# Side-chain replacements in a minibinder against a VOC domain-containing protein

Target, a VOC domain-containing protein: MLDAPHPAELARFYAGMLGWQVVETEGEDEWAETRPAVGTNGIAFQREPDYRAPTWPDATVPQQSHLDFGVDDLEQAEAHAIALGARKTGLPDPASPAGVRDSFRVYRDPVGHPFCLVRRRAS

Starting binder: GFSFEIDEDGYKYYRTPDAYWVVDGDKVKTVTVLLDDDGNYAVNTNVYDKKTKELENESEIMSRDELEQFIDDFLKKNPDALEPDYSIRIKIQ

Predicted starting complex, target first:
């Protein structure tokens, strides 16, 4: 569950990225979920009127749930997410051991929640 | 069906087998394909508008032959379409 100022709007961002559907409450935009067309599991969003974006990695406003998305082509997945409104964080630091490995990269969604795109191992 | 894996750190995640996407001005079009338990394809088409934050979503169950025709038509209309493959990784704690 992630907090959002506008749950349905944030759900539509993730639905656009994942190719999923949106289910939302009628009326006041108190709750929304994005889920695949087949299946029962999704990502839920609830309205927070006093929403403050996480300041992670600084701890002043801590992150909530951290979503990881496994992708087969990180460069294409990054371009797709950015086209939808995600922003790069520059993490991990390219000079750090994690940045040199480049097995994942950290982004912010349109309301500032961090999420990762993670290179999947070839099956 | 819809598949997921548990990785070495105990995360569940979902894998989309095929996806195509293209940017058309303010719109991002994404087609995703999932194989269902009956051997049919759940095809989902999203058109997300970056300015309005609105999403148009269509979903259809297709046979393999219907899917092949649908993808051919999509790629003819969108020759610059790219193919990402996503999965979701959710902690099981």
């Amino acid at each position: 569950m992630l907090d959002a100022p506008h749950p349905a709007e944030l759900a539509r961002f993730y639905a656009g990225m994942l190719g999923w559907q949106v289910v939302e409450t009628e009326g006041e935009d108190e709750w929304a979920e994005t889920r695949p067309a087949v299946g029962t599991n999704g990502i839920a969003f609830q309205r927070e009127p006093d929403y403050r974006a996480p300041t992670w990695p600084d701890a002043t406003v801590p992150q909530q749930s951290h979503l990881d998305f496994g992708v087969d082509d990180l460069e294409q997945a990054e371009a797709h997410a950015i086209a939808l409104g995600a922003r790069k964080t520059g993490l991990p630091d390219p000079a750090s051991p994690a940045g040199v490995r480049d097995s994942f990269r950290v982004y912010r969604d349109p309301v500032g929640h961090p999420f990762c795109l993670v290179r999947r191992r070839a099956s | 069906g819809f598949s997921f894996e548990i990785d070495e750190d105990g995360y569940k995640y979902y894998r989309t087998p095929d996806a195509y996407w293209v940017v058309d001005g303010d719109k991002v079009k994404t087609v995703t394909v999932l194989l269902d338990d009956d051997g049919n394809y759940a095809v989902n088409t999203n058109v997300y508008d970056k300015k309005t934050k609105e999403l148009e979503n269509e979903s259809e169950i297709m046979s393999r032959d219907e899917l092949e025709q649908f993808i051919d038509d999509f790629l003819k209309k969108n020759p610059d379409a790219l193919e990402p493959d996503y999965s979701i990784r959710i902690k099981i704690q």

Every structure and binding outcome described here is a computational prediction, not a measurement.

1. In the starting binder, our first working design, W21 rests against the target's A79 and H80, while R89 grazes its D68 and V118. What follows from W to R at position 21 and R to F at position 89? The pair is predicted to be damaging and is dropped. F89 meets the target's G70 and R120, but R21 keeps only H80, and binder T30 loses its hold on that histidine. Weaker packing against this helix may outweigh the new contacts.

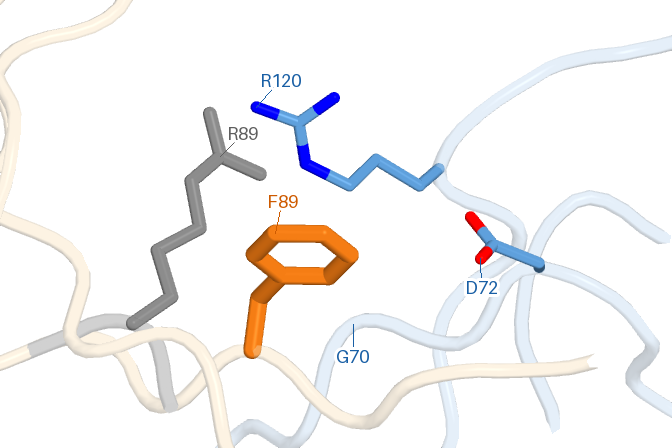
R to F at position 89 beside target G70, D72 and R120, with the old side chain gray, the new one orange and target residues blue. Each close-up shows one of several predicted models, with close polar atoms joined by dashes; only those that persist from model to model count as bonds in the text.

2. The binder's Y48 lies against the target's R12, F13 and L84. How does Y to Q at position 48 fare? It is expected to reduce affinity sharply, so Y48 stays. No reliable bound arrangement emerges. Glutamine is smaller and more polar, and probably cannot cover this patch as an aromatic ring does.

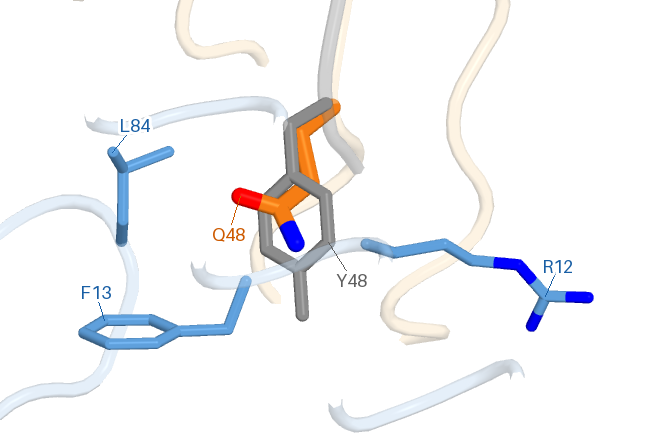
Y to Q at position 48, with target R12, F13 and L84.

3. Binder D85 pairs its backbone with the target's D72, despite their like charges, and S87 hydrogen-bonds to target G70 and R120. What about D to G at position 85 with S to G at position 87? These replacements are predicted to be tolerated, without gain, and are not kept. Both glycines make only faint contact. Either the lost bonds matter little, or relief of charge repulsion offsets them.

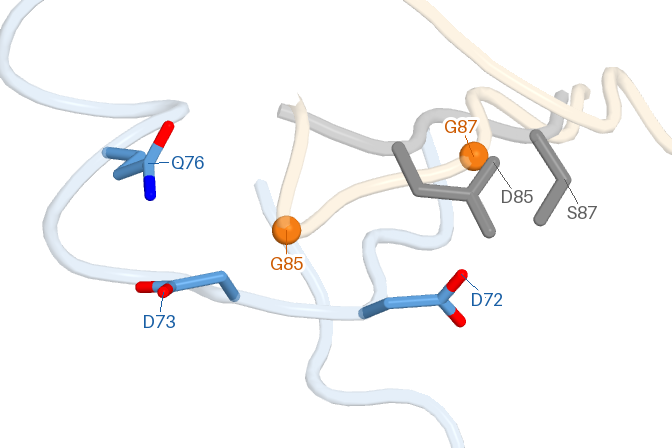
D to G at position 85 and S to G at position 87, with target D72, D73 and Q76.

4. Binder Y14 only brushes the target's N41, whereas W21 covers its A79 and H80. What do Y to T at position 14 and W to Q at position 21 do together? They are predicted to be severely damaging and are discarded. The binder has no dependable placement. Losing the tryptophan's broad surface is a plausible cause, although Y14 could also support the binder's fold.

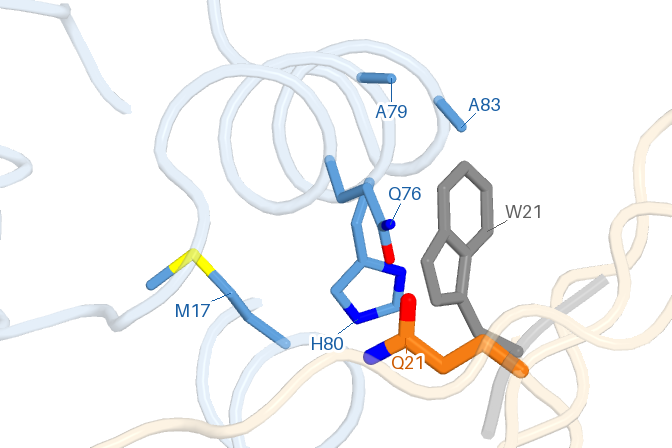
W to Q at position 21, with target Q76, A79, H80 and A83.

5. Binder V28 nestles against the target's A83 and L84, and E54 lightly touches its R12. What comes of V to H at position 28 with E to D at position 54? The combination is expected to reduce affinity greatly and is set aside. No convincing complex forms in the model. A bulky, polar histidine may fit poorly at this nonpolar spot, but the shorter acid could share the blame.

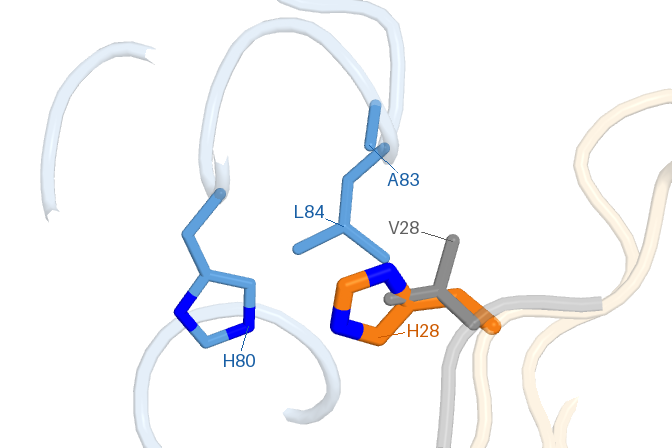
V to H at position 28, with target H80, A83 and L84.

6. Binder E5 has no lasting target contact, and R89 skims the target's D68 and V118. How does the design respond to E to Q at position 5 and R to Y at position 89? Predicted affinity is about unchanged, and neither is retained. Like phenylalanine earlier, Y89 forms backbone bonds with target G70 and leans on G70 and R120. Binder F2 meanwhile leaves the target's P36 and V38, so gains and losses may cancel.

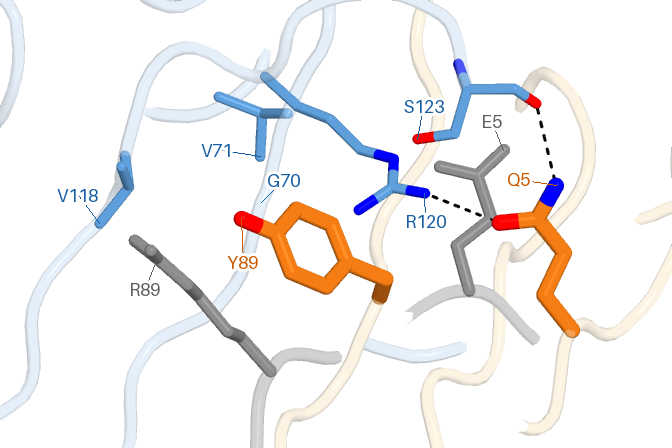
R to Y at position 89 and E to Q at position 5, with target G70, V118 and R120.

7. With binder W21 lying across the target's A79 and H80, what does W to R at position 21 do alone? The replacement is predicted to be damaging, and tryptophan remains. R21 hydrogen-bonds to H80 but gives up A79, while binder T30 loses its bonds to target G16 and H80. A flexible, charged chain seems a poor substitute for the flat ring, which could account for step 1 as well.

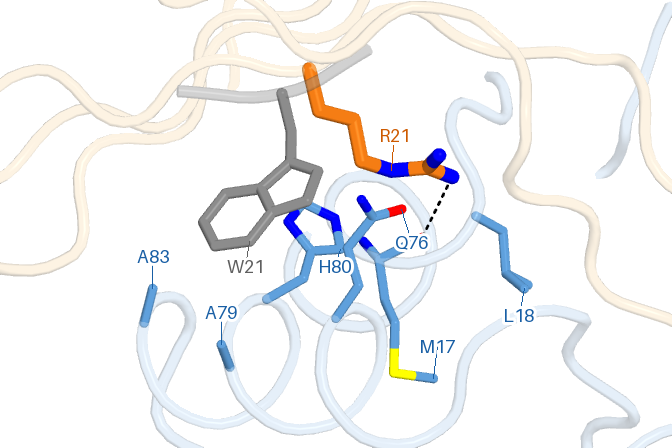
W to R at position 21, with target Q76, A79, H80 and A83.

8. Binder V28 contacts the target's A83 and L84, and N44 hydrogen-bonds to the backbone of its G19. What is the effect of V to T at position 28 with N to P at position 44? Together they are expected to reduce affinity, so both are left behind. T28 retains only L84, P44 scarcely reaches G19, and binder T30 and T32 lose bonds to the target's backbone. Added polarity at 28 and proline within a strand are both plausible causes.

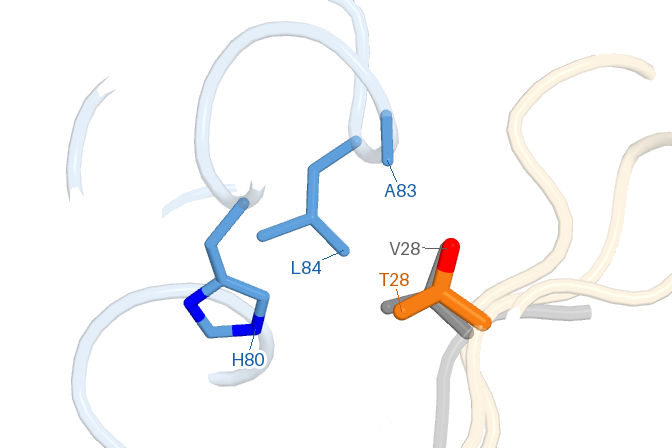
V to T at position 28, with target H80, A83 and L84.

9. Binder K53 lies along the target's E9, and its backbone bonds to target R12. How does K to D at position 53 turn out? This charge reversal is predicted to be damaging and is not adopted. D53 makes no persistent contact. The short acid probably lacks lysine's reach and may be repelled by E9.

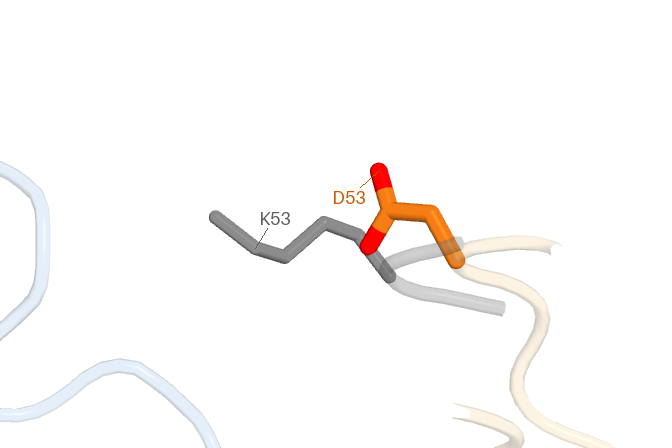
K to D at position 53, with no target residue near enough to be drawn.

10. Binder P84 sits at the fringe of the target's Q76 and H80. What happens with P to M at position 84? It is expected to enhance affinity, and M84 enters the working design. Methionine settles against target Q76, A77 and H80, while binder W21 gains a hydrogen bond to Q76 and K53 a salt bridge to target E9. The longer nonpolar chain likely fills space along the helix that proline leaves open.

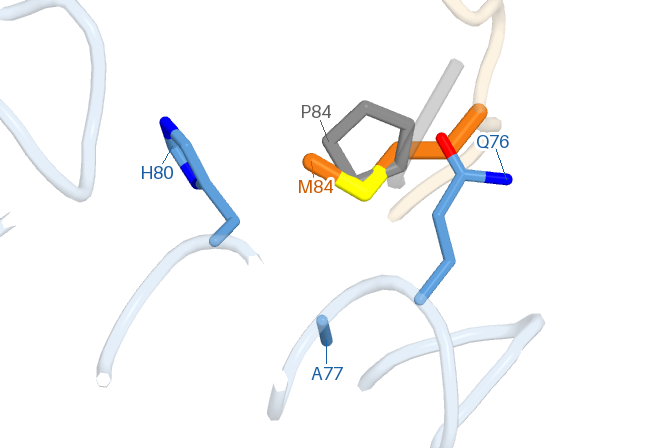
P to M at position 84, with target Q76, A77 and H80.

11. Binder K12 grazes the target's N41, and L82 rests on its Q76. What results from K to Q at position 12 and L to Y at position 82? The pair is predicted to be tolerated but brings no benefit, leaving the working design as it is. Q12 hydrogen-bonds to N41 and Y82 stays against Q76. The new bond may be offset by losses, including binder E83's backbone bond to Q76 and the K53 salt bridge.

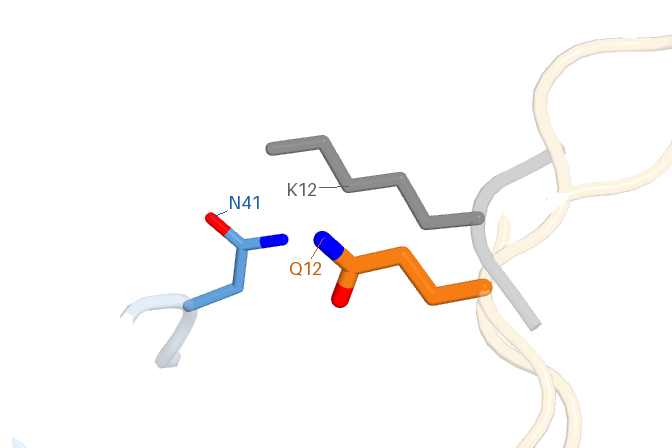
K to Q at position 12, with target N41.

12. Binder V22 has no regular target contact, while D85 presses against the similarly charged target D72. What about V to T at position 22 with D to P at position 85? This combination is predicted to be advantageous, and both are carried forward. T22 remains off the interface and P85 just brushes target D72 and D73, but binder K91 now pairs its backbone with target D68. A stiffer, less acidic loop might help align that strand, though neither replacement can be credited alone.

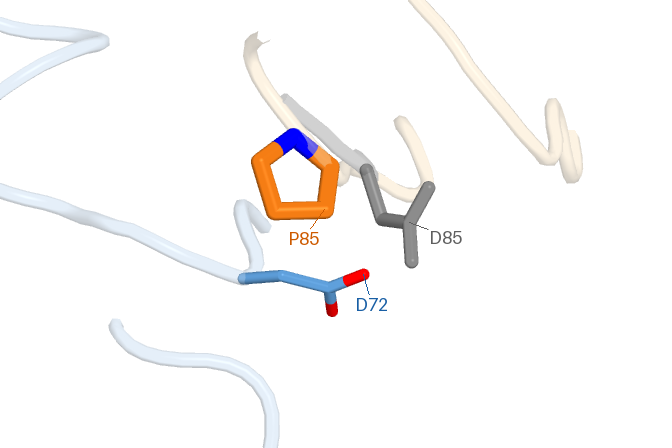
D to P at position 85, with target D72.

13. Binder F4 leans on the target's N41, and P85 lightly meets its D72 and D73. How do F to Y at position 4 and P to D at position 85 compare? Little change in affinity is expected, and F4 and P85 stay. Y4 loses steady contact, and D85 is as peripheral as the proline. Restoring aspartate at no evident net cost casts doubt on proline as the sole source of the previous gain.

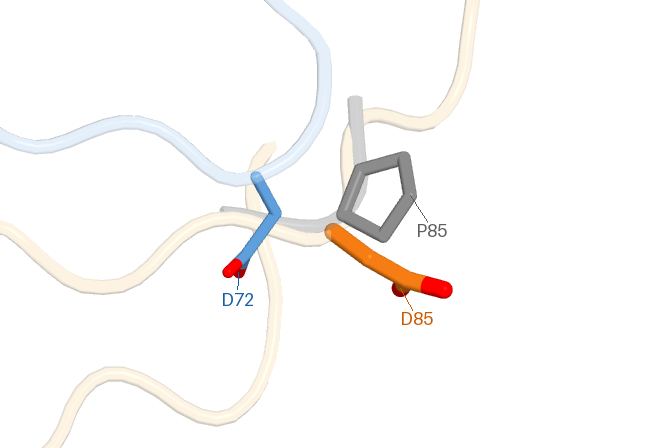
P to D at position 85, with target D72.

14. Binder R15 is in marginal contact with the target's R120, and E83 bonds through its backbone to target Q76. What follows from R to Y at position 15 and E to K at position 83? They are predicted to be tolerated, with no improvement, and are not taken up. Y15 has no stable target contact, and K83 preserves the bond, presumably because a backbone interaction depends little on side-chain charge.

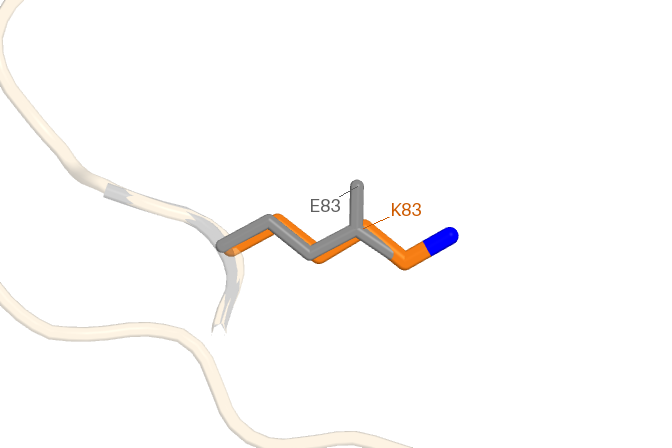
E to K at position 83, with no target residue within drawing range.

15. Binder L55, in a strand, rests against the target's R12. What does L to P at position 55 do? A large fall in affinity is expected, so leucine is kept. P55 still touches R12, but binder N46 loses its bond to target A15, and T30 its packing with target H80. Proline lacks a backbone NH and may distort the sheet that positions these residues.

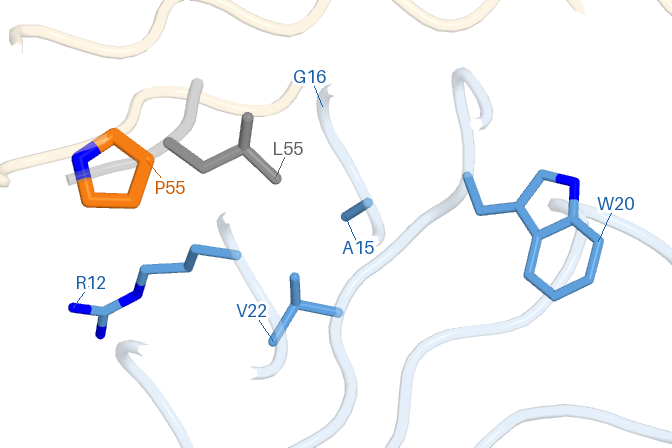
L to P at position 55, with target R12, A15, G16 and W20.

16. Binder T16 makes no consistent target contact, and T32 sits against the target's G19. What comes of T to S at position 16 with T to G at position 32? The pair is predicted to be advantageous and joins the working design. S16 stays clear of the target and G32 hardly touches G19, while binder F2 gains contact with target A37 and T40, and Y14 with T40. Removing bulk at 32 may let the binder settle differently, but the contacts do not establish which replacement helps.

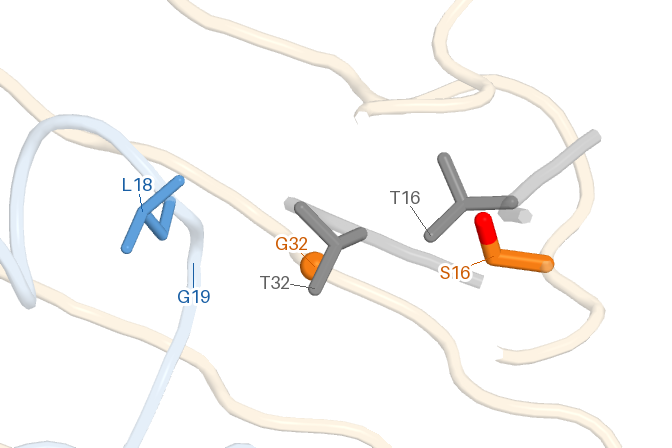
T to S at position 16 and T to G at position 32, with target L18 and G19.

The best design overall carries S16, T22, G32, M84 and P85, and is predicted to bind far better than the starting binder.

Final binder: GFSFEIDEDGYKYYRSPDAYWTVDGDKVKTVGVLLDDDGNYAVNTNVYDKKTKELENESEIMSRDELEQFIDDFLKKNPDALEMPYSIRIKIQ

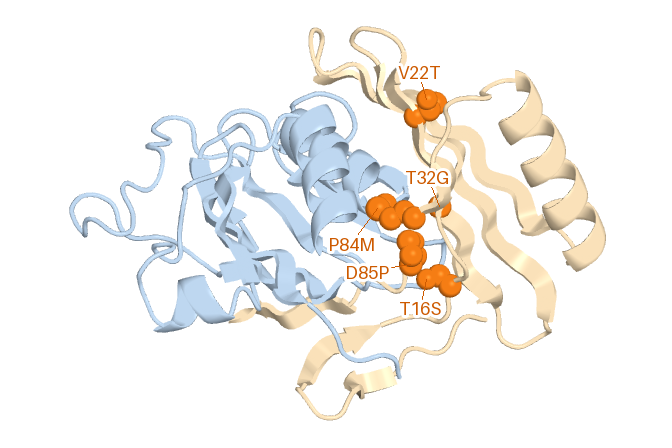
The final complex, with the target pale blue, the binder pale orange and side chains that differ from the start as orange spheres.

The predictions favor nonpolar coverage of the target's helices: tryptophan at binder position 21 against Q76, A79 and H80, methionine at 84 against Q76 and H80, and tyrosine at 48 against R12, F13 and L84. They also favor lysine over aspartate at 53, beside target E9, and leucine over proline at 55. Valine appears suitable at 28, against target A83 and L84, though it is only ever replaced as part of a pair.

In the final model, the polar side chains of binder T30, N44 and N46 bond to the target's backbone around A15 to W20. Binder I88 and I90 lie against target F69, and the last strand pairs with target H66, D68 and G70. Positions 83, 85 and 89 appear more permissive, and the small S16 and G32 are favored as a pair. The predictions argue against trading the rings at 21 and 48 for flexible polar chains, placing an acid at 53, or putting proline into the strand at 55.